Side-chain swaps in a nanobody against Naegleria acyl carrier protein

The target was the acyl carrier protein from Naegleria: MLNRLARASRGIHHQISTPLIINQTRFYSNSPSYPKNVIEQKVIEILTKHDNIKTTPTGTSHLVKDLGLDSLDSAEIIHEVENEFVLEINDDVAFQLQSVPQIVEFVYKETHHH

The starting binder was a nanobody of 120 residues: EVQLVESGGGLVQPGGSLRLSCTTSTSSDSLDSEGWYRQAPGKQRELVASIFVGGLPPYADSMKGRFTISRDNARNTVFLEMNNLTTEDTAVYYCNAIKFNSGHGSESYWGQGTQVTVSS

Predicted starting complex, target first:
């Protein structure tokens, strides 16, 4: 019963919010600014936990060619990256994130303001 | 506003080669990605290759090492070298540039496209 009401409440979530939270927190600018080696470790953990991985991921792994992921798996990995690092990744960028180095450098650049 | 101008498309026989060029209205220092997509009749637009972060340029698997992307920064121009072309490479090729938005998605800019036709 309560879970169904909670889902209905989430459907209304887009109206006028509390102004204090919006003014104090920059939703996207609050992403952690990890060094590249920490980003890489987190990306490898995301890959290692994925059910359809064919081989052990490394800091140089290609998602399709080395790890055997299909397009659905790759999209799920990209979603996990969005959640882990609090980023929005448009499709135009997502198609270019084909390997661990590309993901790491992308995340680094997006979470460090240069 | 970023403007992109493609050139180098045309008609080529199977096994042939073409070089596409894309000149941008701004320096590559202000862009985070520059590359090429293509759209064949009846298909969705797909990545071909790009100058992107993270070492080696990403390519679509369908290229099979036949295509090479490069940049001449002095001329604000990105090149796509296409070798060993087949009829399946027939498409409109679009130059694309991207600016990242600090984790809030991205802004994409597109050229008008250049037709590549591979005909036996």

The site was largely helical. The binder's CDR2 loop lay across target Gln96 to Phe106, with binder Ser33 and Ser50 hydrogen-bonding to Gln96 and binder Leu47, Phe52 and Pro58 packed around it. In CDR1, Asp32 formed a salt bridge with target Lys109, while CDR3 reached target Glu88, Asn90, Asp92, Val93, Phe106 and Glu110. Residues are numbered sequentially along each chain, without an antibody scheme.

All structures and outcomes here were computational predictions, and none was confirmed by experiment. Each candidate was made from the running best, initially the starting nanobody.

Candidate 1. Gly54→Phe in CDR2 ranked far lower than the start. The glycine had only grazed target Pro101, Gln102 and Glu105, and with phenylalanine the binder could not be placed reliably. The loop may have lacked room for a side chain, or needed a backbone shape that glycine adopts easily.

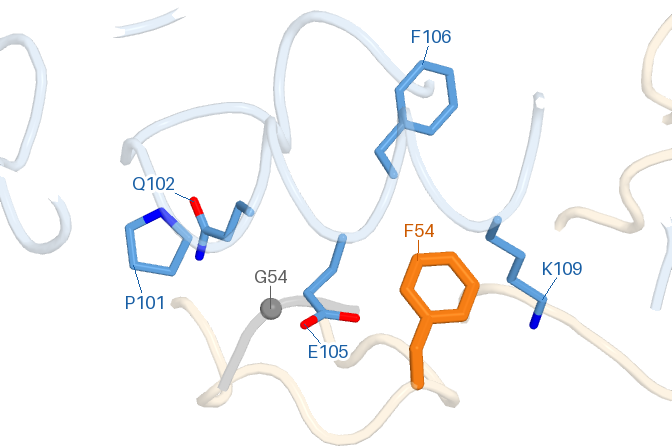
Gly54→Phe laid onto the earlier pose, with the old residue in gray, the new one in orange, and target Pro101, Gln102 and Glu105 in blue. Each close-up shows one of several predicted models, with close polar atoms joined by dashes; the text counts only contacts that most of the models share.

Candidate 2. Asp32→Tyr in CDR1 with Ser102→Pro in CDR3 was computed to be strongly unfavorable. No trustworthy pose emerged. Tyrosine could not keep the salt bridge to target Lys109, and proline might have disturbed the serine's backbone hydrogen bond to target Glu110, but this pair alone could not separate the two effects.

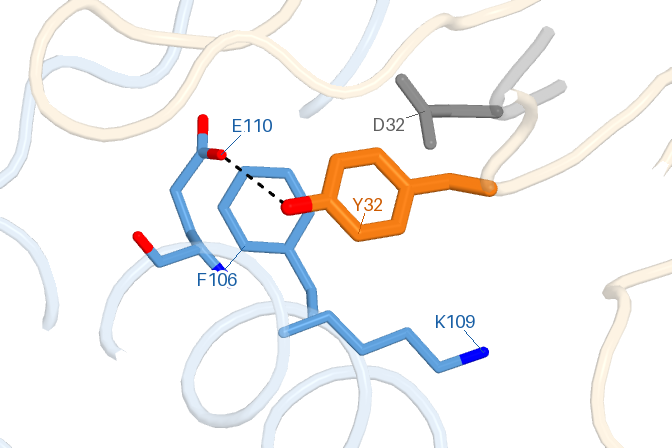
Asp32→Tyr beside target Phe106, Lys109 and Glu110.

Candidate 3. Ser33→Gln in CDR1 ranked far below the running best. Serine had hydrogen-bonded to target Gln96, and the swap left the binder's position uncertain. Glutamine can form such bonds too, so its extra length was the likelier problem.

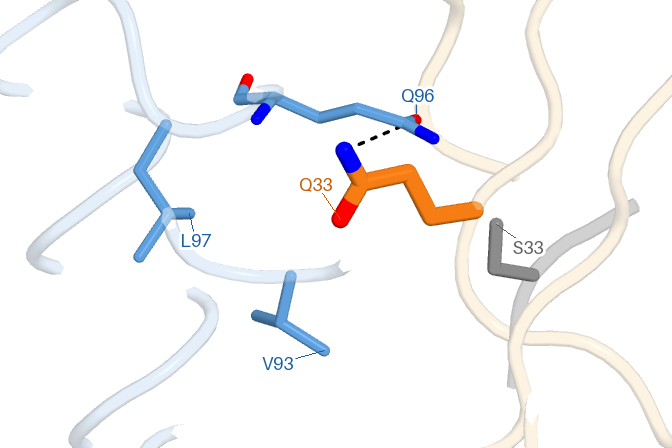
Ser33→Gln with target Val93, Gln96 and Leu97.

Candidate 4. Leu56→Glu in CDR2 with Ser106→Gln in CDR3 ranked higher, and both swaps entered the running best. Position 56 kept its backbone hydrogen bond to target Gln102. Where binder Ser106 had bonded only to target Asn90, glutamine reached the backbones of both Glu88 and Asn90 and rested against target Val93 and Phe106. Nearby, binder Asn101 gained a backbone bond to target Glu110, while binder Gly105 lost its bond to Glu88. Glutamine's longer reach offered a plausible explanation, although neither swap was tested alone.

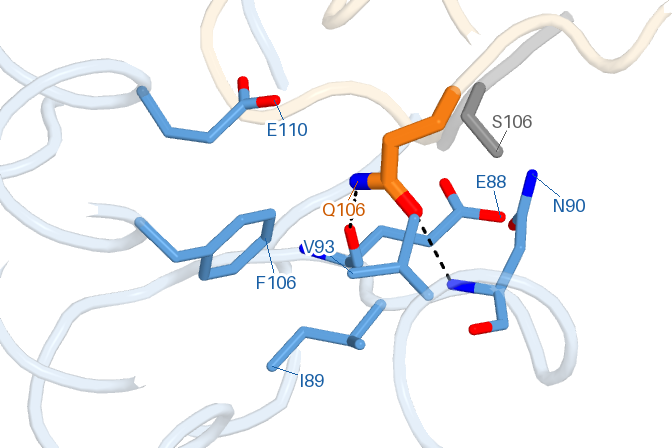
Ser106→Gln among target Glu88, Asn90, Val93 and Phe106.

Candidate 5. His104→Arg in CDR3 was computed to be favorable and was carried forward. Histidine had just brushed target Glu88 and Glu110, arginine just brushed Glu110, and binder Phe100 lost its packing against that glutamate. The contacts did not explain the gain, though a positive charge may have suited these acidic surroundings.

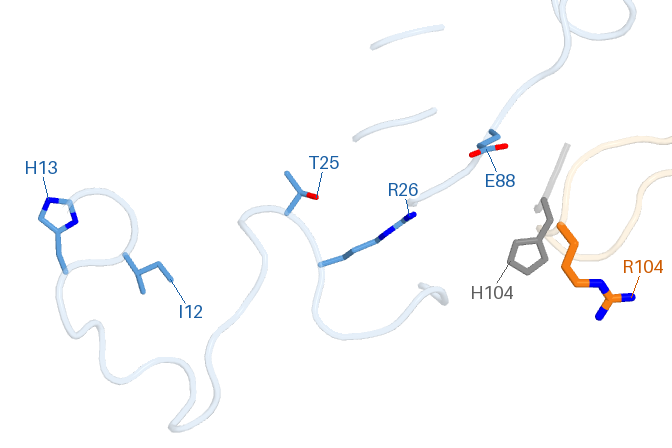
His104→Arg with target Ile12, His13, Thr25, Arg26 and Glu88.

Candidate 6. With Gly105→Arg and Gln106→Asn in CDR3, the design ranked far lower. Position 105 made little contact before or after. Binder Gln106, however, had been hydrogen-bonding to target Glu88, Asn90 and by now Glu110, whereas asparagine retained only packing against target Val93. One methylene less probably left the amide short of its partners, though the arginine may have contributed.

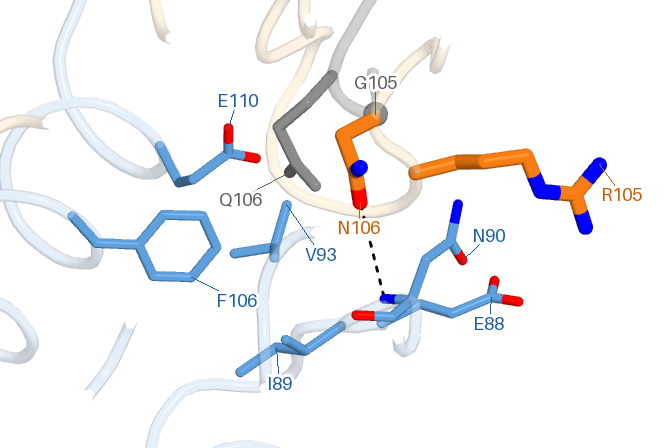
Gly105→Arg and Gln106→Asn near target Glu88, Asn90, Val93 and Glu110.

Candidate 7. The CDR3 swaps Phe100→Pro and Ser102→Arg were computed to be very unfavorable. The phenylalanine had lain against target Phe106 and Lys109, while both new residues hardly met the target. The binder shifted, and its Asp32 lost the salt bridge to Lys109 and came near the like charge of target Glu110. Removing the aromatic ring was a plausible cause, but was not isolated.

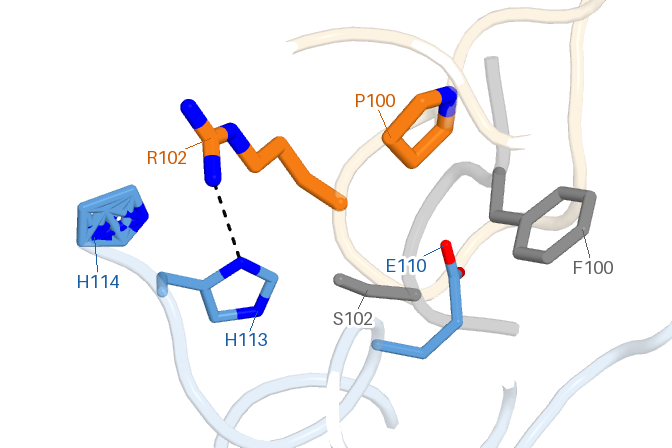
Phe100→Pro and Ser102→Arg near target Glu110, His113 and His114, with the old binder laid onto the new pose.

Candidate 8. Gly54→Ser in CDR2 ranked much lower. Serine only skimmed target Glu105, yet the pose moved: binder Tyr37 lost its hydrogen bond to the backbone of target Asp92, and binder Ser50 lost its bond to target Gln96. This suggested that the trouble with phenylalanine had gone beyond bulk.

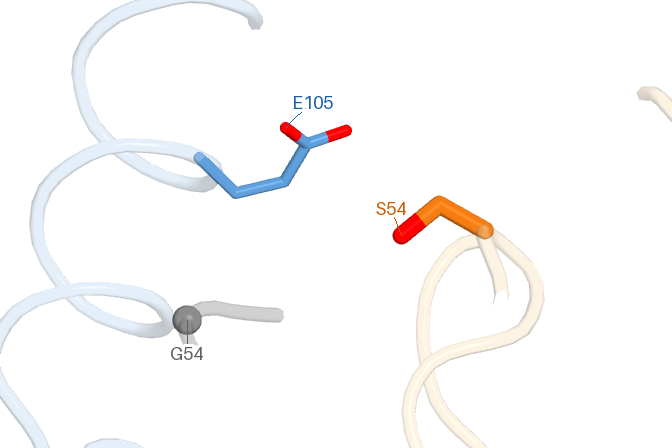
Gly54→Ser beside target Glu105, with the old binder superposed on the new pose.

Candidate 9. Pairing Ser50→Pro with Glu56→Arg in CDR2 was computed to be highly unfavorable. The old residues had bonded to target Gln96 and Gln102 respectively, and the candidate had no dependable pose. Proline removed a hydroxyl and constrained the backbone, while arginine reversed a charge, and either could have been responsible.

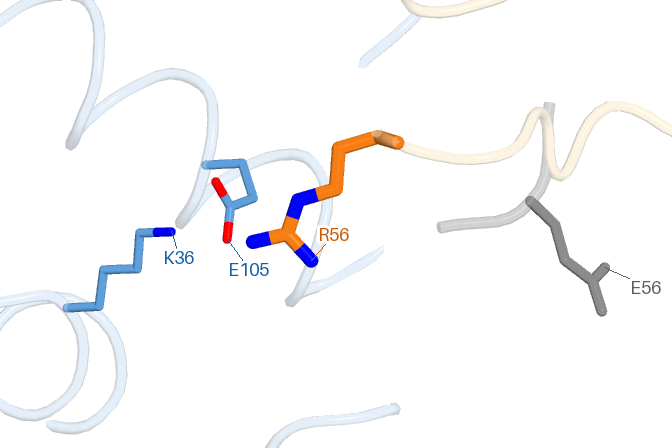
Glu56→Arg laid onto the earlier pose, with target Lys36 and Glu105.

Candidate 10. Ser50→Lys ranked far lower than the running best. The complex could no longer be modelled with confidence. A long, charged side chain presumably did not fit where the small hydroxyl had bonded to target Gln96.

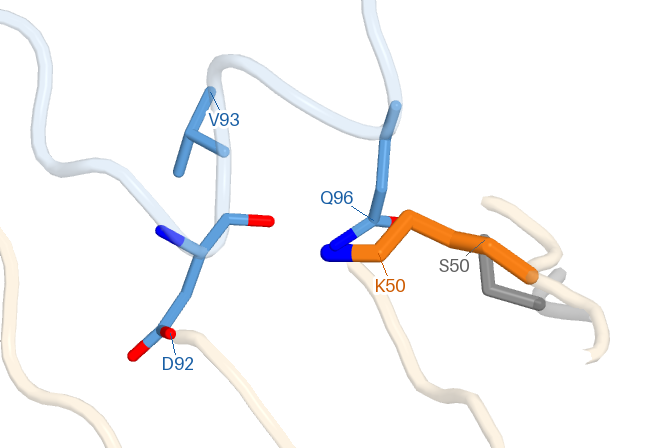
Ser50→Lys laid onto the earlier pose, with target Asp92, Val93 and Gln96.

Candidate 11. Ser102→Pro alone left the ranking essentially unchanged and was not kept. Both residues made only glancing contact around target Glu110, His112 and His113. This tolerance pointed to Asp32→Tyr as the damaging swap in candidate 2, although the running best had changed in between.

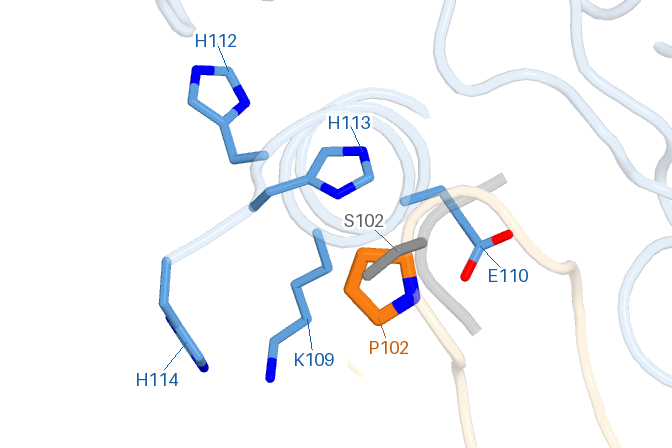
Ser102→Pro near target Lys109, Glu110, His112 and His113.

Candidate 12. Pro58→Tyr in CDR2 was computed to be strongly unfavorable. Proline had nestled against target Gln96 and Gln98, and tyrosine kept only Gln98. The backbone hydrogen bonds from binder Glu56 to target Gln102 and from binder Tyr59 to Gln98 also disappeared. The compact, rigid proline may have held this whole stretch in register.

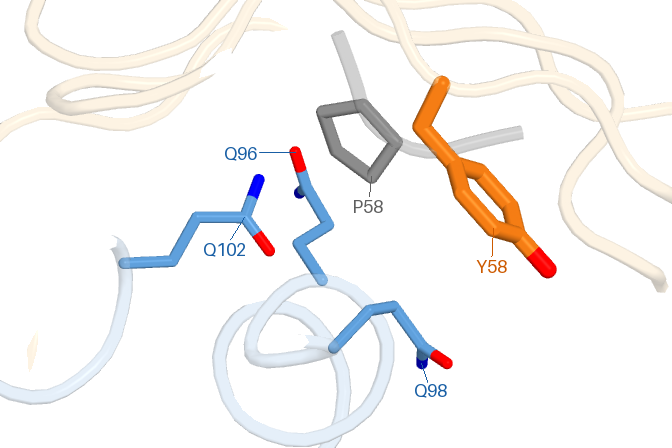
Pro58→Tyr with target Gln96, Gln98 and Gln102.

Candidate 13. Phe52→Tyr in CDR2 together with Gly103→Asp in CDR3 ranked far lower. Phenylalanine had contacted target Val93, Gln96, Leu97 and Gln102, but in the shifted pose tyrosine retained only Gln102. Aspartate lost the glycine's backbone bonds to target Glu110 and found no stable partner. A hydroxyl in a partly nonpolar patch and an acid near a glutamate were both possible causes.

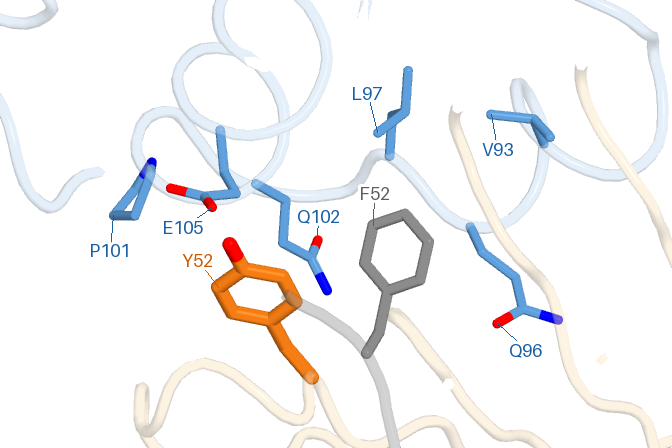
Phe52→Tyr among target Val93, Gln96, Leu97 and Gln102.

Candidate 14. Gly54→Ala in CDR2 was computed to be very unfavorable. Alanine scarcely met target Glu105 and Lys109, but the binder moved, and its neighboring Val53 came away from target Glu105 and Phe106. Even a methyl group seemed more than this position could accommodate.

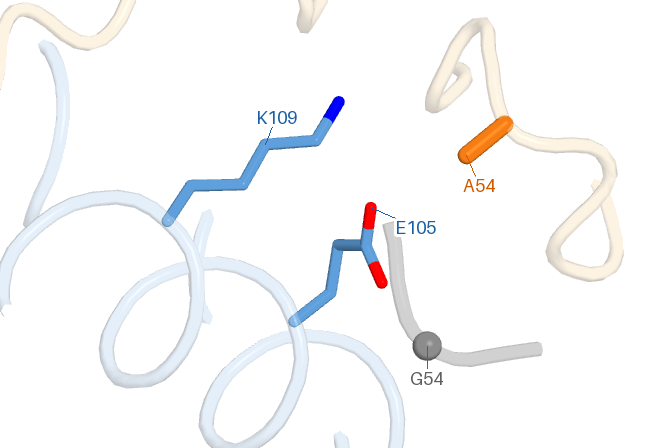
Gly54→Ala near target Glu105 and Lys109, with the old binder laid onto the new pose.

Candidate 15. Asn101→Gly in CDR3 ranked higher and became the running best. Both residues bonded to target Glu110 through their backbone, so the side chain appeared dispensable. The unchanged contacts left the gain unexplained; glycine may have let the loop settle with less strain.

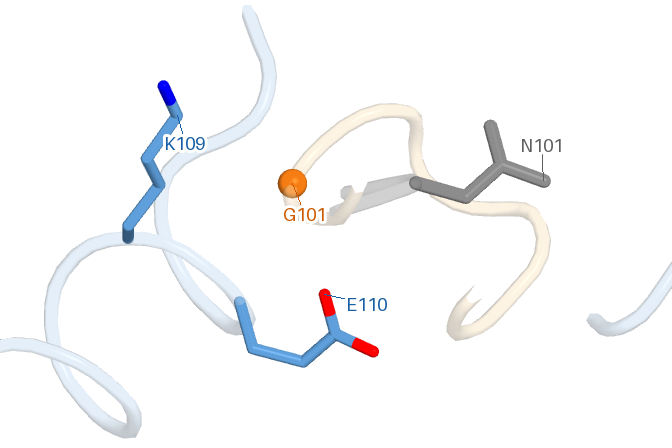
Asn101→Gly near target Lys109 and Glu110, with the old binder superposed on the new pose.

Candidate 16. The CDR2 pair Phe52→Trp and Pro58→Asn ranked much lower. Both positions traded packing against target Gln96 for hydrogen bonds to its backbone, and asparagine also bonded to target His62 and Gln102. Meanwhile binder Leu47 left target Phe95 and Gln96, and binder Ser50 lost its bond to Gln96. The new polar contacts apparently could not make up for the original fit.

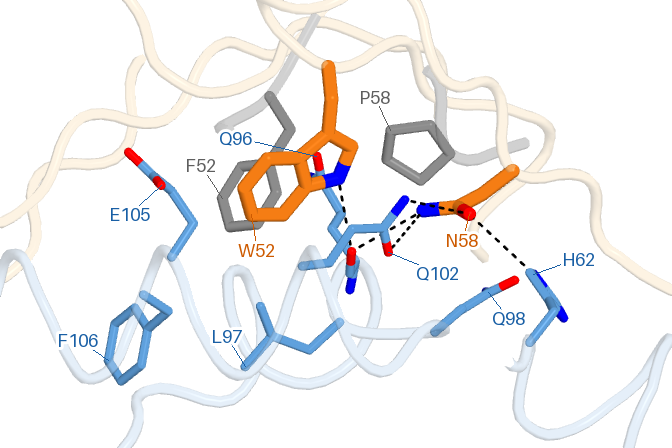
Phe52→Trp and Pro58→Asn with target His62, Gln96, Leu97, Gln98 and Gln102.

Candidate 17. Gly54→Ser, now on the running best that carried Gly101, was computed to be unfavorable. This time serine hydrogen-bonded to target Glu105, but binder Asp32 drew close to that same negative charge. Binder Tyr37 and Ser50 again lost their respective bonds to target Asp92 and Gln96, so a local gain seemed outweighed by disruption elsewhere.

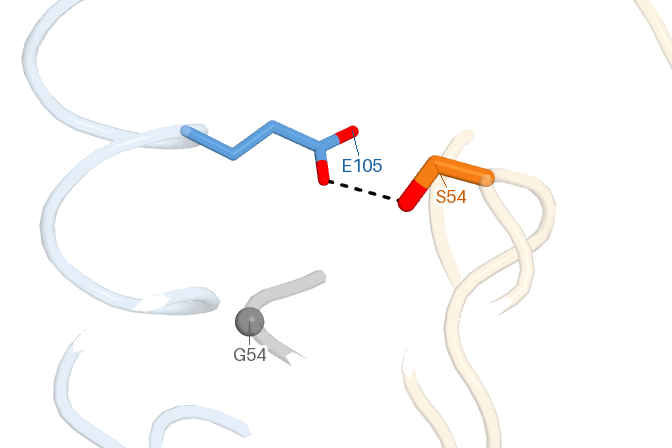
Gly54→Ser with target Glu105, the old binder laid onto the new pose.

Candidate 18. Phe52→Trp by itself ranked lower. Tryptophan stayed against target Gln96 and Leu97 but lost Gln102, as did the backbone of binder Glu56. Binder Val53 also parted from target Glu105 and Phe106, suggesting that the larger ring displaced its neighbors.

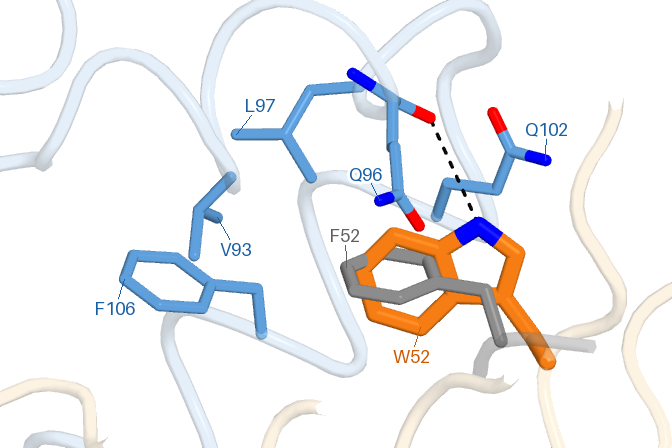
Phe52→Trp among target Val93, Gln96, Leu97, Gln102 and Phe106.

The overall best was candidate 15, carrying Leu56→Glu, Asn101→Gly, His104→Arg and Ser106→Gln. It ranked far higher than the start, and its interface was predicted with confidence.

Its sequence was: EVQLVESGGGLVQPGGSLRLSCTTSTSSDSLDSEGWYRQAPGKQRELVASIFVGGEPPYADSMKGRFTISRDNARNTVFLEMNNLTTEDTAVYYCNAIKFGSGRGQESYWGQGTQVTVSS

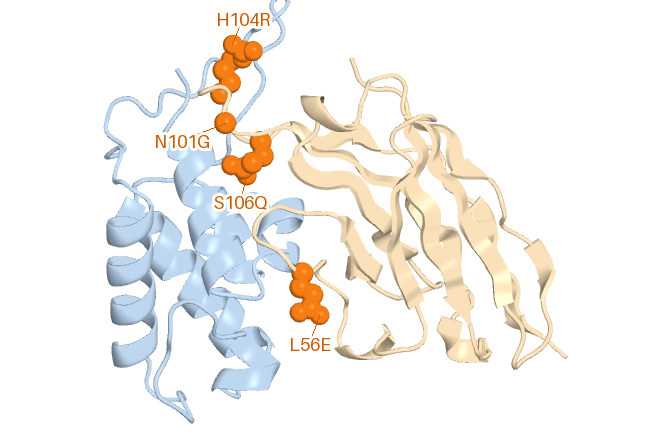
The whole final complex, with the target in pale blue, the binder in pale orange, and side chains that differ from the start as orange spheres.

Against this target, the predictions favored a close fit around target Gln96: small hydroxyls at binder positions 33 and 50, phenylalanine at 52 and proline at 58, supported by framework Tyr37 and Leu47. They also favored glycine at 54, which outranked alanine, serine and phenylalanine despite making almost no contact. Paired swaps suggested, less directly, keeping an acid at binder position 32 for target Lys109 and an aromatic ring at 100 for target Phe106 and Lys109.

The room for predicted improvement lay mainly in CDR3, with glycine at 101, arginine at 104 and, on paired evidence, a glutamine at 106 long enough to link target Glu88, Asn90 and Glu110. Binder position 102 tolerated proline without benefit. The changes to avoid were larger side chains around target Gln96, a side chain at binder position 54, and new hydrogen bonds gained at the expense of established packing.